# Side-chain replacements in a minibinder against ribosomal protein S18-alanine N-acetyltransferase

The target was ribosomal protein S18-alanine N-acetyltransferase from Gammaproteobacteria.

Target sequence: MSQPNDGVEPQLRAARAADLPILQVLEALFPGDRLSPRQLRHHLGNPHAVMRVIETDYTLAGYSLLLTRSGSHAGRLYSIAVAPAFRGQGLGKRLLDDVAAQARARGCRELRLEVREDNETAIRLYRNYGFSLLERRPSYYQDGTDALRFRLDIASG

Starting binder: DVLALLVEFMREAARMPDEDGPHRGRRIGAILAAISPEDFDRLSPEDKRLYRRLRRIARELRERRQ

The two are predicted to dock like this:
Amino acid sequence: MSQPNDGVEPQLRAARAADLPILQVLEALFPGDRLSPRQLRHHLGNPHAVMRVIETDYTLAGYSLLLTRSGSHAGRLYSIAVAPAFRGQGLGKRLLDDVAAQARARGCRELRLEVREDNETAIRLYRNYGFSLLERRPSYYQDGTDALRFRLDIASG
Amino acid sequence: DVLALLVEFMREAARMPDEDGPHRGRRIGAILAAISPEDFDRLSPEDKRLYRRLRRIARELRERRQ
């Protein structure tokens, strides 16, 4: 649904090296297991890493990182974040739509992800989008928090 | 710990040179957007003043680009 200030529509694009300082800020939104600036730079140059940003009025509102592998039909949604100031505007769904499209273009038939069991906002986003819970991974994160593993079939898209 | 890191980013951004204007404005905007209302309420009075100063700086940098 269009927003009252939609003279400027949110735009999805590939992340660039110049975005690195902003991506670092978005990474700070995670309580732990953050990608370092070196790791972010690596993914920006990796052909198997698809890093996308969603931008509105010249502000990066969020990003996603999709990892793929040759010979695999499963894409891994490694990171997705929307800055708090932009939450509640459907941008998470916009990022997921984009991730699914990018994965399909690369021959993926499904998306998989892990999410902290205490990340209620992300879990709601994934369930509402149509992801199904596969399993719980005990003590997956550095602080001992469990991960929930989700899957989405994207072949029928 | 997330808030402590965001405060560190605010302090760093306040010290950035003016000649980095386009990148500085974008980074400031991202930092401010990452600080939720709940996090803002937890900031010290000094850090609230810093937040407001950075907001003014980002607005001025944006207006110079117009």

All structures, and all gains or losses in binding, were computed rather than measured.

## Contacts along the binder's first two helices

The Val2→Thr/Gly29→Asn mutant, modelled with the target, appeared to bind more strongly than the starting design. Val2 had rested against target Leu29, whereas threonine, with its hydroxyl group, hydrogen-bonded to the backbone of target Ala28. In helix 2, Asn29 reached target Thr59, where glycine had made no lasting contact. Either replacement could have helped, and both were carried forward.

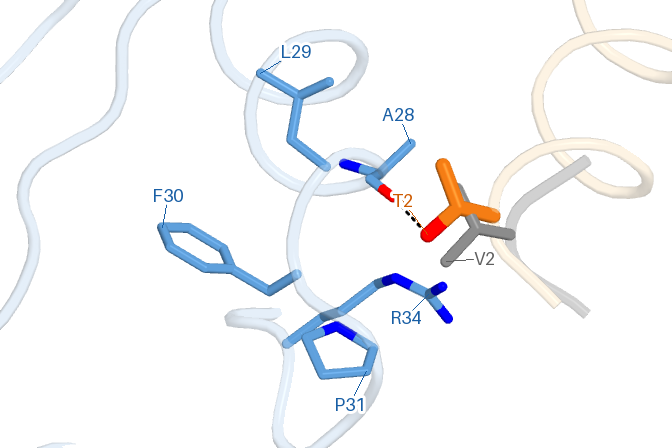
Val2→Thr near target Ala28, Leu29 and Arg34, with the old side chain gray, the new one orange and target residues blue. Throughout, dashed lines are the polar contacts of just the one model drawn; only those that persist from model to model count as bonds in the text.

The Ala30→Gly mutant was predicted to associate about as readily as the best design so far. Removing the methyl group left only glancing contact with target Ile22 and Val25. New contacts, from Thr2 to target Arg34 and from Arg27 to target Pro21, may have compensated. Alanine was retained.

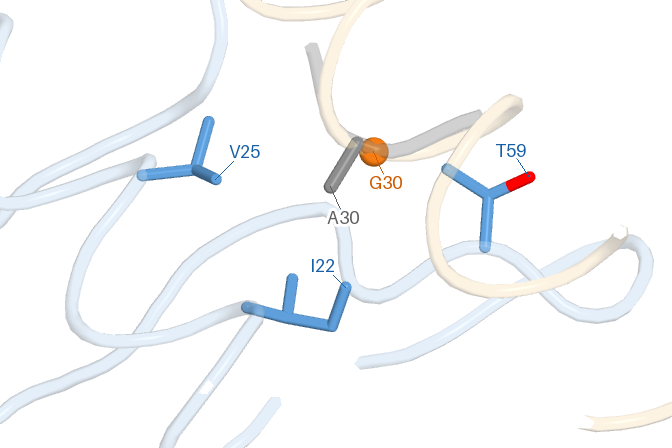
Ala30→Gly beside target Ile22, Val25 and Thr59.

After Leu6→Arg/Arg62→Phe, predicted binding remained comparable. Leu6 had only grazed the target, but arginine lay against target Leu29 and hydrogen-bonded to its backbone. In helix 4, Phe62 traded a salt bridge with target Asp57 for contact with target Tyr58. The binder shifted, and Thr2 lost its bond to target Ala28. Gains and losses apparently cancelled, and neither replacement was kept.

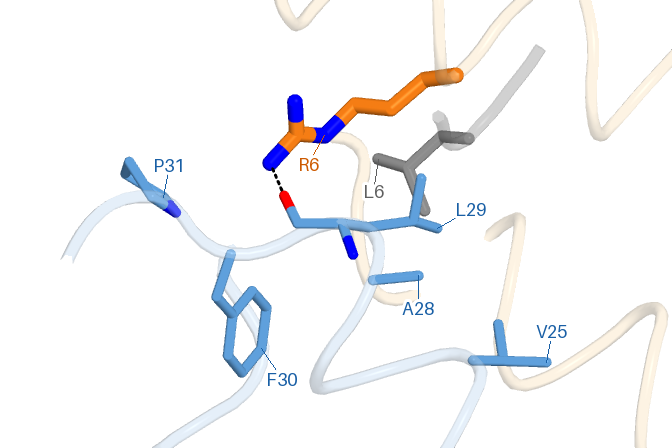
Leu6→Arg near target Val25, Ala28 and Leu29.

The Pro22→Asp/Arg24→Leu mutant was a stronger binder in the model. Neither helix 2 position held a steady contact with the target, before or after. Nearby, Arg27 exchanged its hydrogen bond to the backbone of target Pro21 for packing against that residue, and Ala30 left target Val25. These contacts did not explain the gain, which may have come from the binder's own conformation or charge. This became the best design so far.

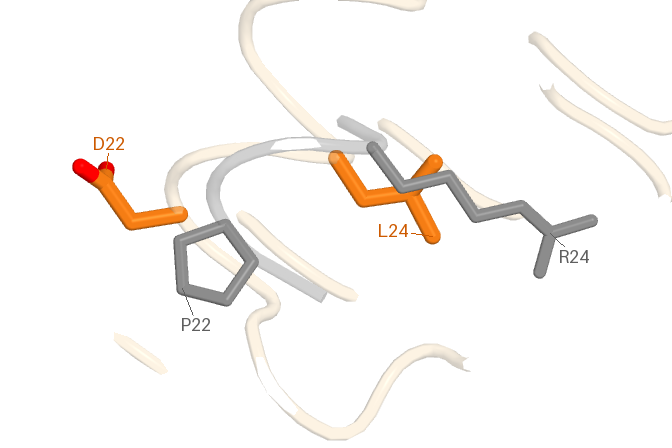
Pro22→Asp/Arg24→Leu, with no target residue close enough to be drawn.

## Helix 1 and the target surface from Gln24 to Arg34

The Leu5→Tyr/Asn29→Asp mutant was expected to associate far less readily than the best design so far. Tyrosine kept leucine's contacts with target Ala28 and Arg34. Asn29, however, had by now been hydrogen-bonding to the backbone of target Tyr58, and aspartate lost that bond and most of the contact with target Thr59. An aspartate cannot donate a hydrogen bond as an amide does, and its charge may have been unwelcome near target Asp57. The bulkier tyrosine could also have contributed.

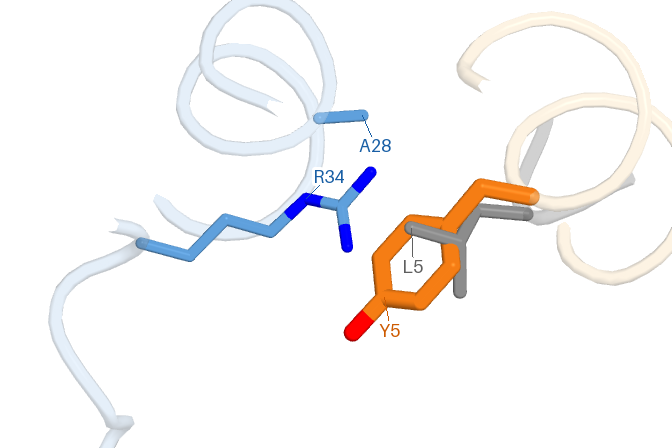
Leu5→Tyr beside target Ala28 and Arg34.

With Leu5→Tyr/Phe9→Asp, computed binding deteriorated sharply. This time Tyr5 had no stable contact with the target. The Phe9 ring had covered target Gln24 and Val25, whereas aspartate only brushed Val25. A short, charged side chain was probably a poor cover for that nonpolar residue.

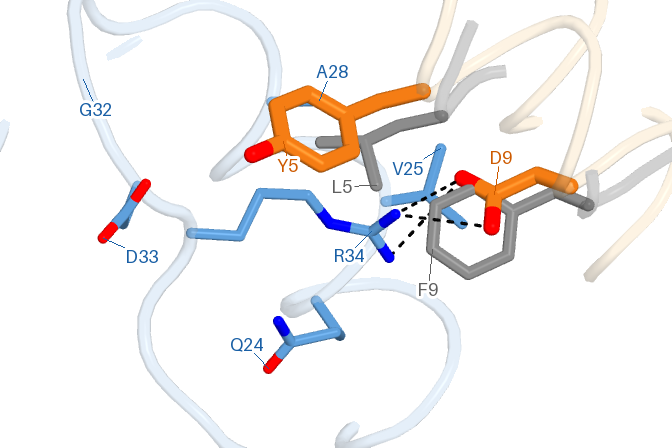
Leu5→Tyr/Phe9→Asp near target Gln24, Val25, Ala28 and Arg34.

The modelled Thr2→Ile/Phe9→Leu mutant was a much weaker binder. Isoleucine sat against target Leu29 and Pro31 but could not reproduce threonine's hydrogen bonds to target Ala28 and Arg34. Leu9, though hydrophobic, scarcely reached target Val25, and Leu5 came away from target Arg34.

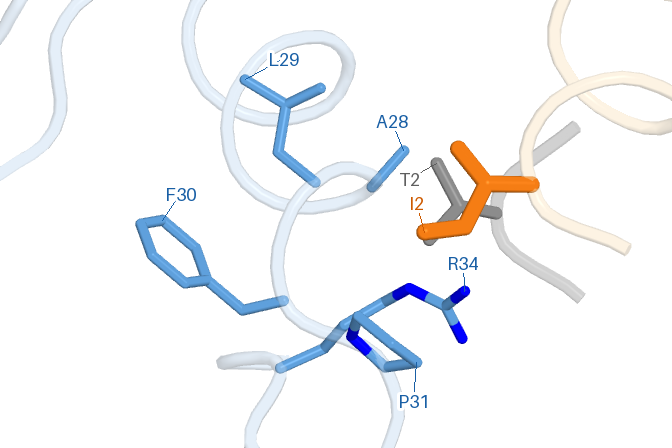
Thr2→Ile near target Ala28, Leu29, Pro31 and Arg34.

Thr2→Ile alone gave a mutant predicted to associate less readily than the best design so far. Hydrogen bonding again gave way to nonpolar contact with target Leu29, suggesting that the hydroxyl was worth more here than extra carbon. The loss was smaller than in the preceding mutant, implying that Phe9→Leu had carried its own cost.

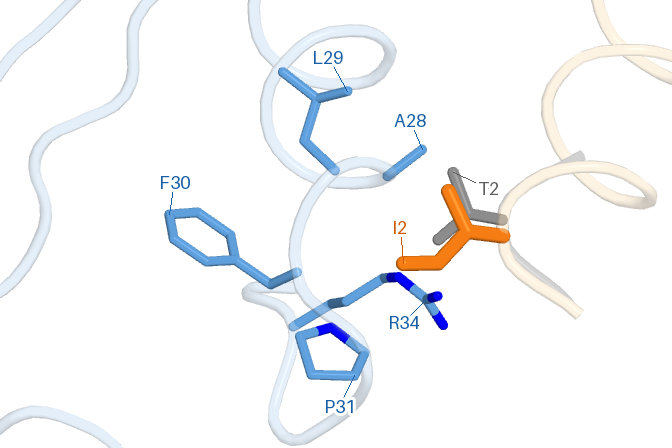
Thr2→Ile as a single replacement, near target Ala28, Leu29 and Arg34.

Predicted binding fell steeply after Thr2→Trp/Phe9→Thr. The binder could not be placed reliably on the target, so its new contacts were unknown. The replacements had removed both the hydroxyl at position 2 and the ring that covered target Gln24 and Val25, which may have left helix 1 without an anchor.

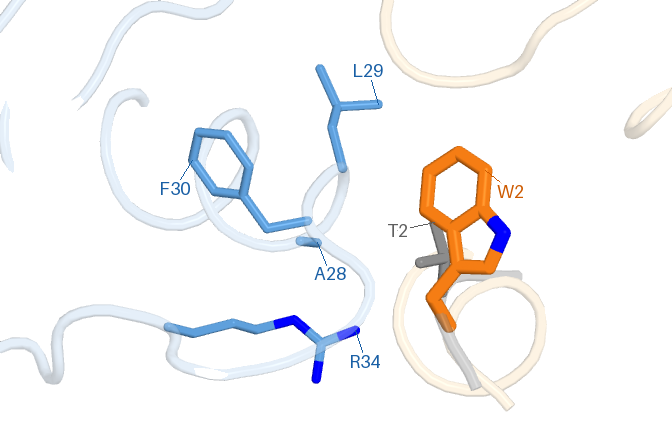
Thr2→Trp laid onto the earlier design's pose, near target Ala28, Leu29 and Arg34.

## Helix 2 and the binder's N-terminus

The Asp1→Glu/Ala33→Val mutant appeared far weaker in the calculation, and its position on the target was uncertain. Asp1 had formed a salt bridge with target Arg34, and glutamate preserved the charge. Ala33 had nestled against target Phe86, close enough for a backbone-to-backbone hydrogen bond with target Ala85. A branched valine might have obstructed that approach, although its effect was not isolated.

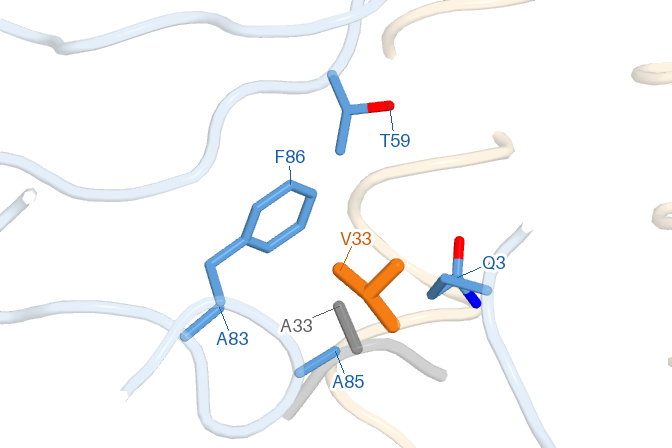
Ala33→Val near target Ala83, Ala85 and Phe86.

The Arg27→Phe mutant was predicted to associate more readily than the best design so far. Arginine had lain against target Pro21, while phenylalanine spanned both Pro21 and Val25. These nonpolar residues on the target's helix plausibly suited an aromatic ring better than a flexible, charged chain. Thr2 also settled against target Ala28, while Asn29 lost its bond to target Tyr58. Phe27 was carried forward.

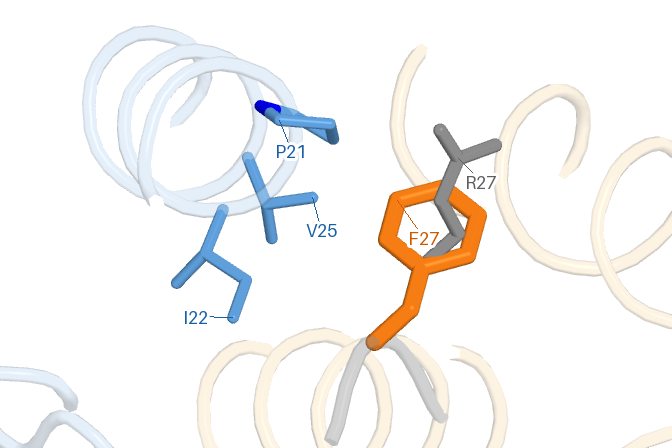
Arg27→Phe beside target Pro21, Ile22 and Val25.

After Ala34→Gln, modelled binding deteriorated greatly. Alanine had sat lightly among target Val25, Leu29, Ala83 and Pro84. Glutamine pressed against Leu29 and hydrogen-bonded to the backbone of target Ala85, but Thr2 lost its hold on target Ala28 and Leu5 left target Arg34. The longer side chain seemed to have displaced helix 1, at a cost that new contacts did not repay.

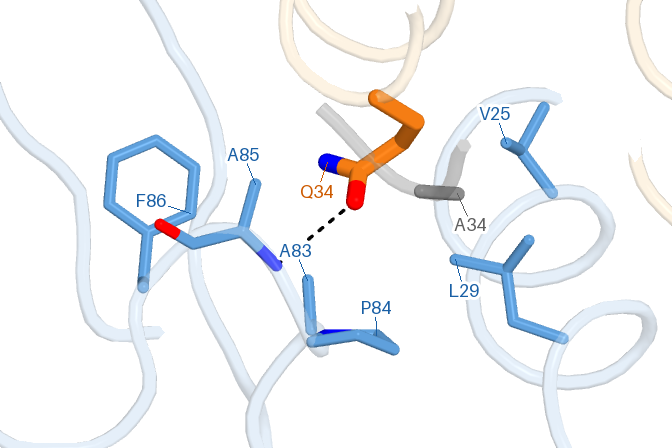
Ala34→Gln among target Val25, Leu29, Ala83, Pro84 and Ala85.

## The chain ends and the helical faces

The Gln66→Met mutant seemed no different as a binder in the model. Neither side chain at the C-terminus engaged the target steadily, so the added hydrophobicity presumably had nothing to act on. Glutamine stayed.

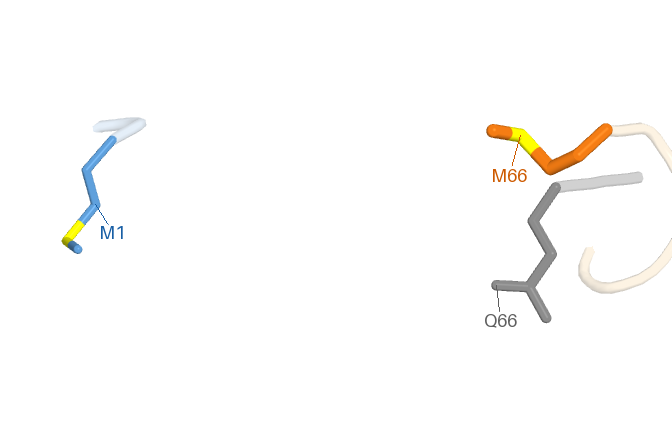
Gln66→Met near target Met1.

The Asp1→Ser mutant was expected to associate about as readily as the best design so far. In that design Asp1 only skimmed target Arg34, and serine did the same. The N-terminal side chain's charge therefore seemed dispensable, though the replacement was not adopted.

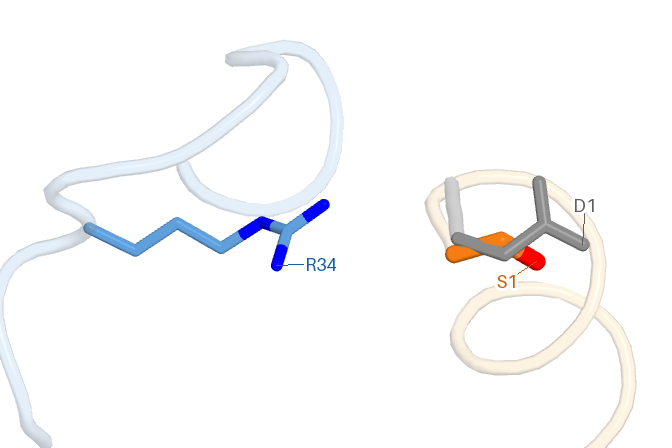
Asp1→Ser near target Arg34.

Computed binding declined after Leu5→Ile/Ser36→Met. Isoleucine, which branches nearer the backbone than leucine, kept contact with target Ala28 but lost target Arg34, and Thr2 no longer packed against Ala28. In the loop after helix 2, methionine met target Pro84 as serine had. The contacts pointed to position 5, without excluding a cost from methionine.

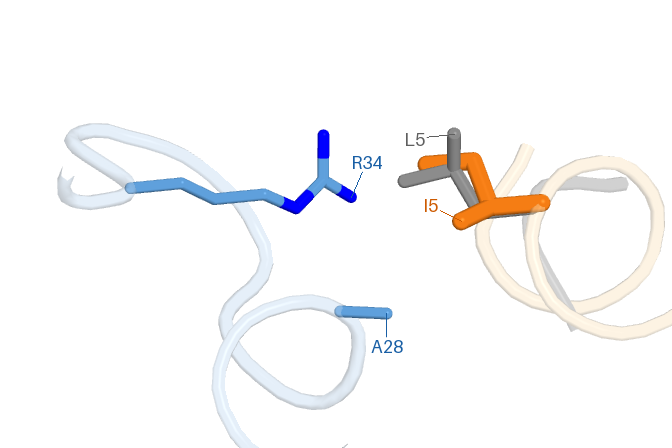
Leu5→Ile beside target Ala28 and Arg34.

The Ile31→Val/Arg65→Trp mutant looked much the same in predicted strength. Valine preserved the contact with target Val25 despite being smaller. In helix 4, tryptophan lost arginine's contact with target Tyr58, while Asn29 regained its bond to that residue's backbone. Neither replacement was retained.

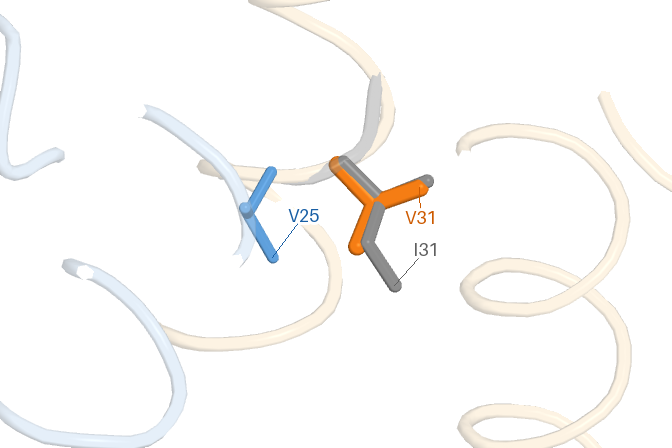
Ile31→Val beside target Val25.

The Arg26→Gly/Ala33→Leu mutant was predicted to associate far less readily than the best design so far. Glycine removed a salt bridge with target Glu55, along with possible repulsion from target Arg13 and Arg16, and may have loosened helix 2. Leu33 touched target Ala85 and Phe86 but lacked alanine's backbone hydrogen bond, while helix 1 lost contacts with target Ala28 and Arg34. As with valine, crowding at position 33 was a plausible but unproven cause.

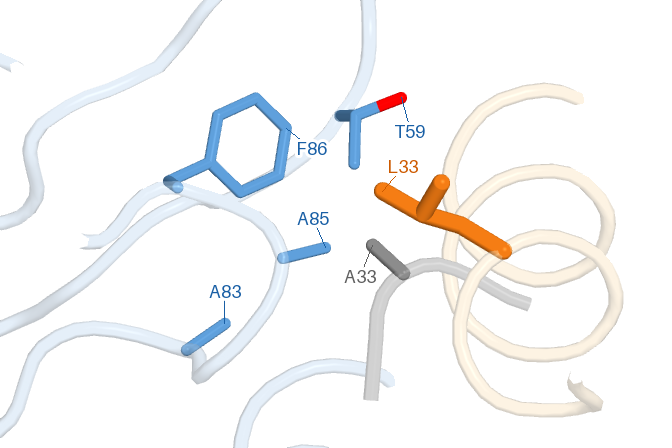
Ala33→Leu near target Thr59, Ala83, Ala85 and Phe86.

## The interface as a whole

The best design overall carried Val2→Thr/Pro22→Asp/Arg24→Leu/Arg27→Phe/Gly29→Asn. It was predicted to bind far better than the starting design, with a confidently modelled interface.

Final binder: DTLALLVEFMREAARMPDEDGDHLGRFINAILAAISPEDFDRLSPEDKRLYRRLRRIARELRERRQ

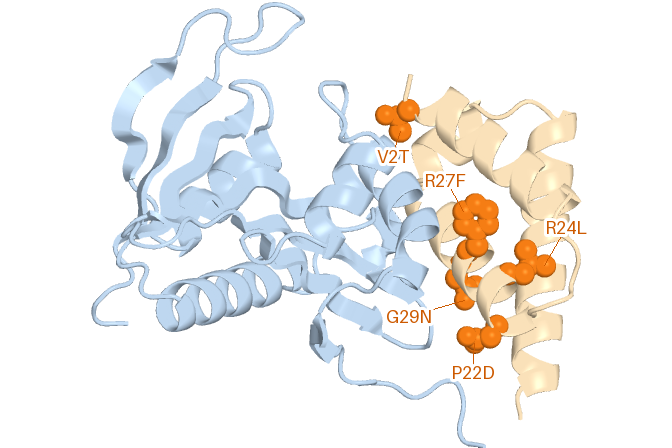
The final complex, with the target pale blue, the binder pale orange and side chains that differ from the start as orange spheres.

The predictions favored nonpolar cover for the target helix running through Pro21, Val25 and Ala28. This came from aromatic rings at binder positions 9 and 27, leucine at 5, and isoleucine or valine at 31. Threonine at position 2 added a hydrogen bond to that helix's backbone. Toward the other side of the site, the best design placed a neutral Asn29 against target Thr59 and paired Arg26 with target Glu55, though neither was tested alone. Asp22 and Leu24 were favored as a pair without steady target contact.

Near target Ala83 to Phe86, the models preferred alanine at binder positions 33 and 34, probably because it let the backbones approach closely. Larger residues there, a nonpolar residue at position 2, or loss of the Phe9 ring accompanied weaker predicted binding. So did tyrosine or isoleucine at 5 and aspartate at 29, although only in combination with other replacements. The changes to the terminal side chains made on their own offered no predicted gain.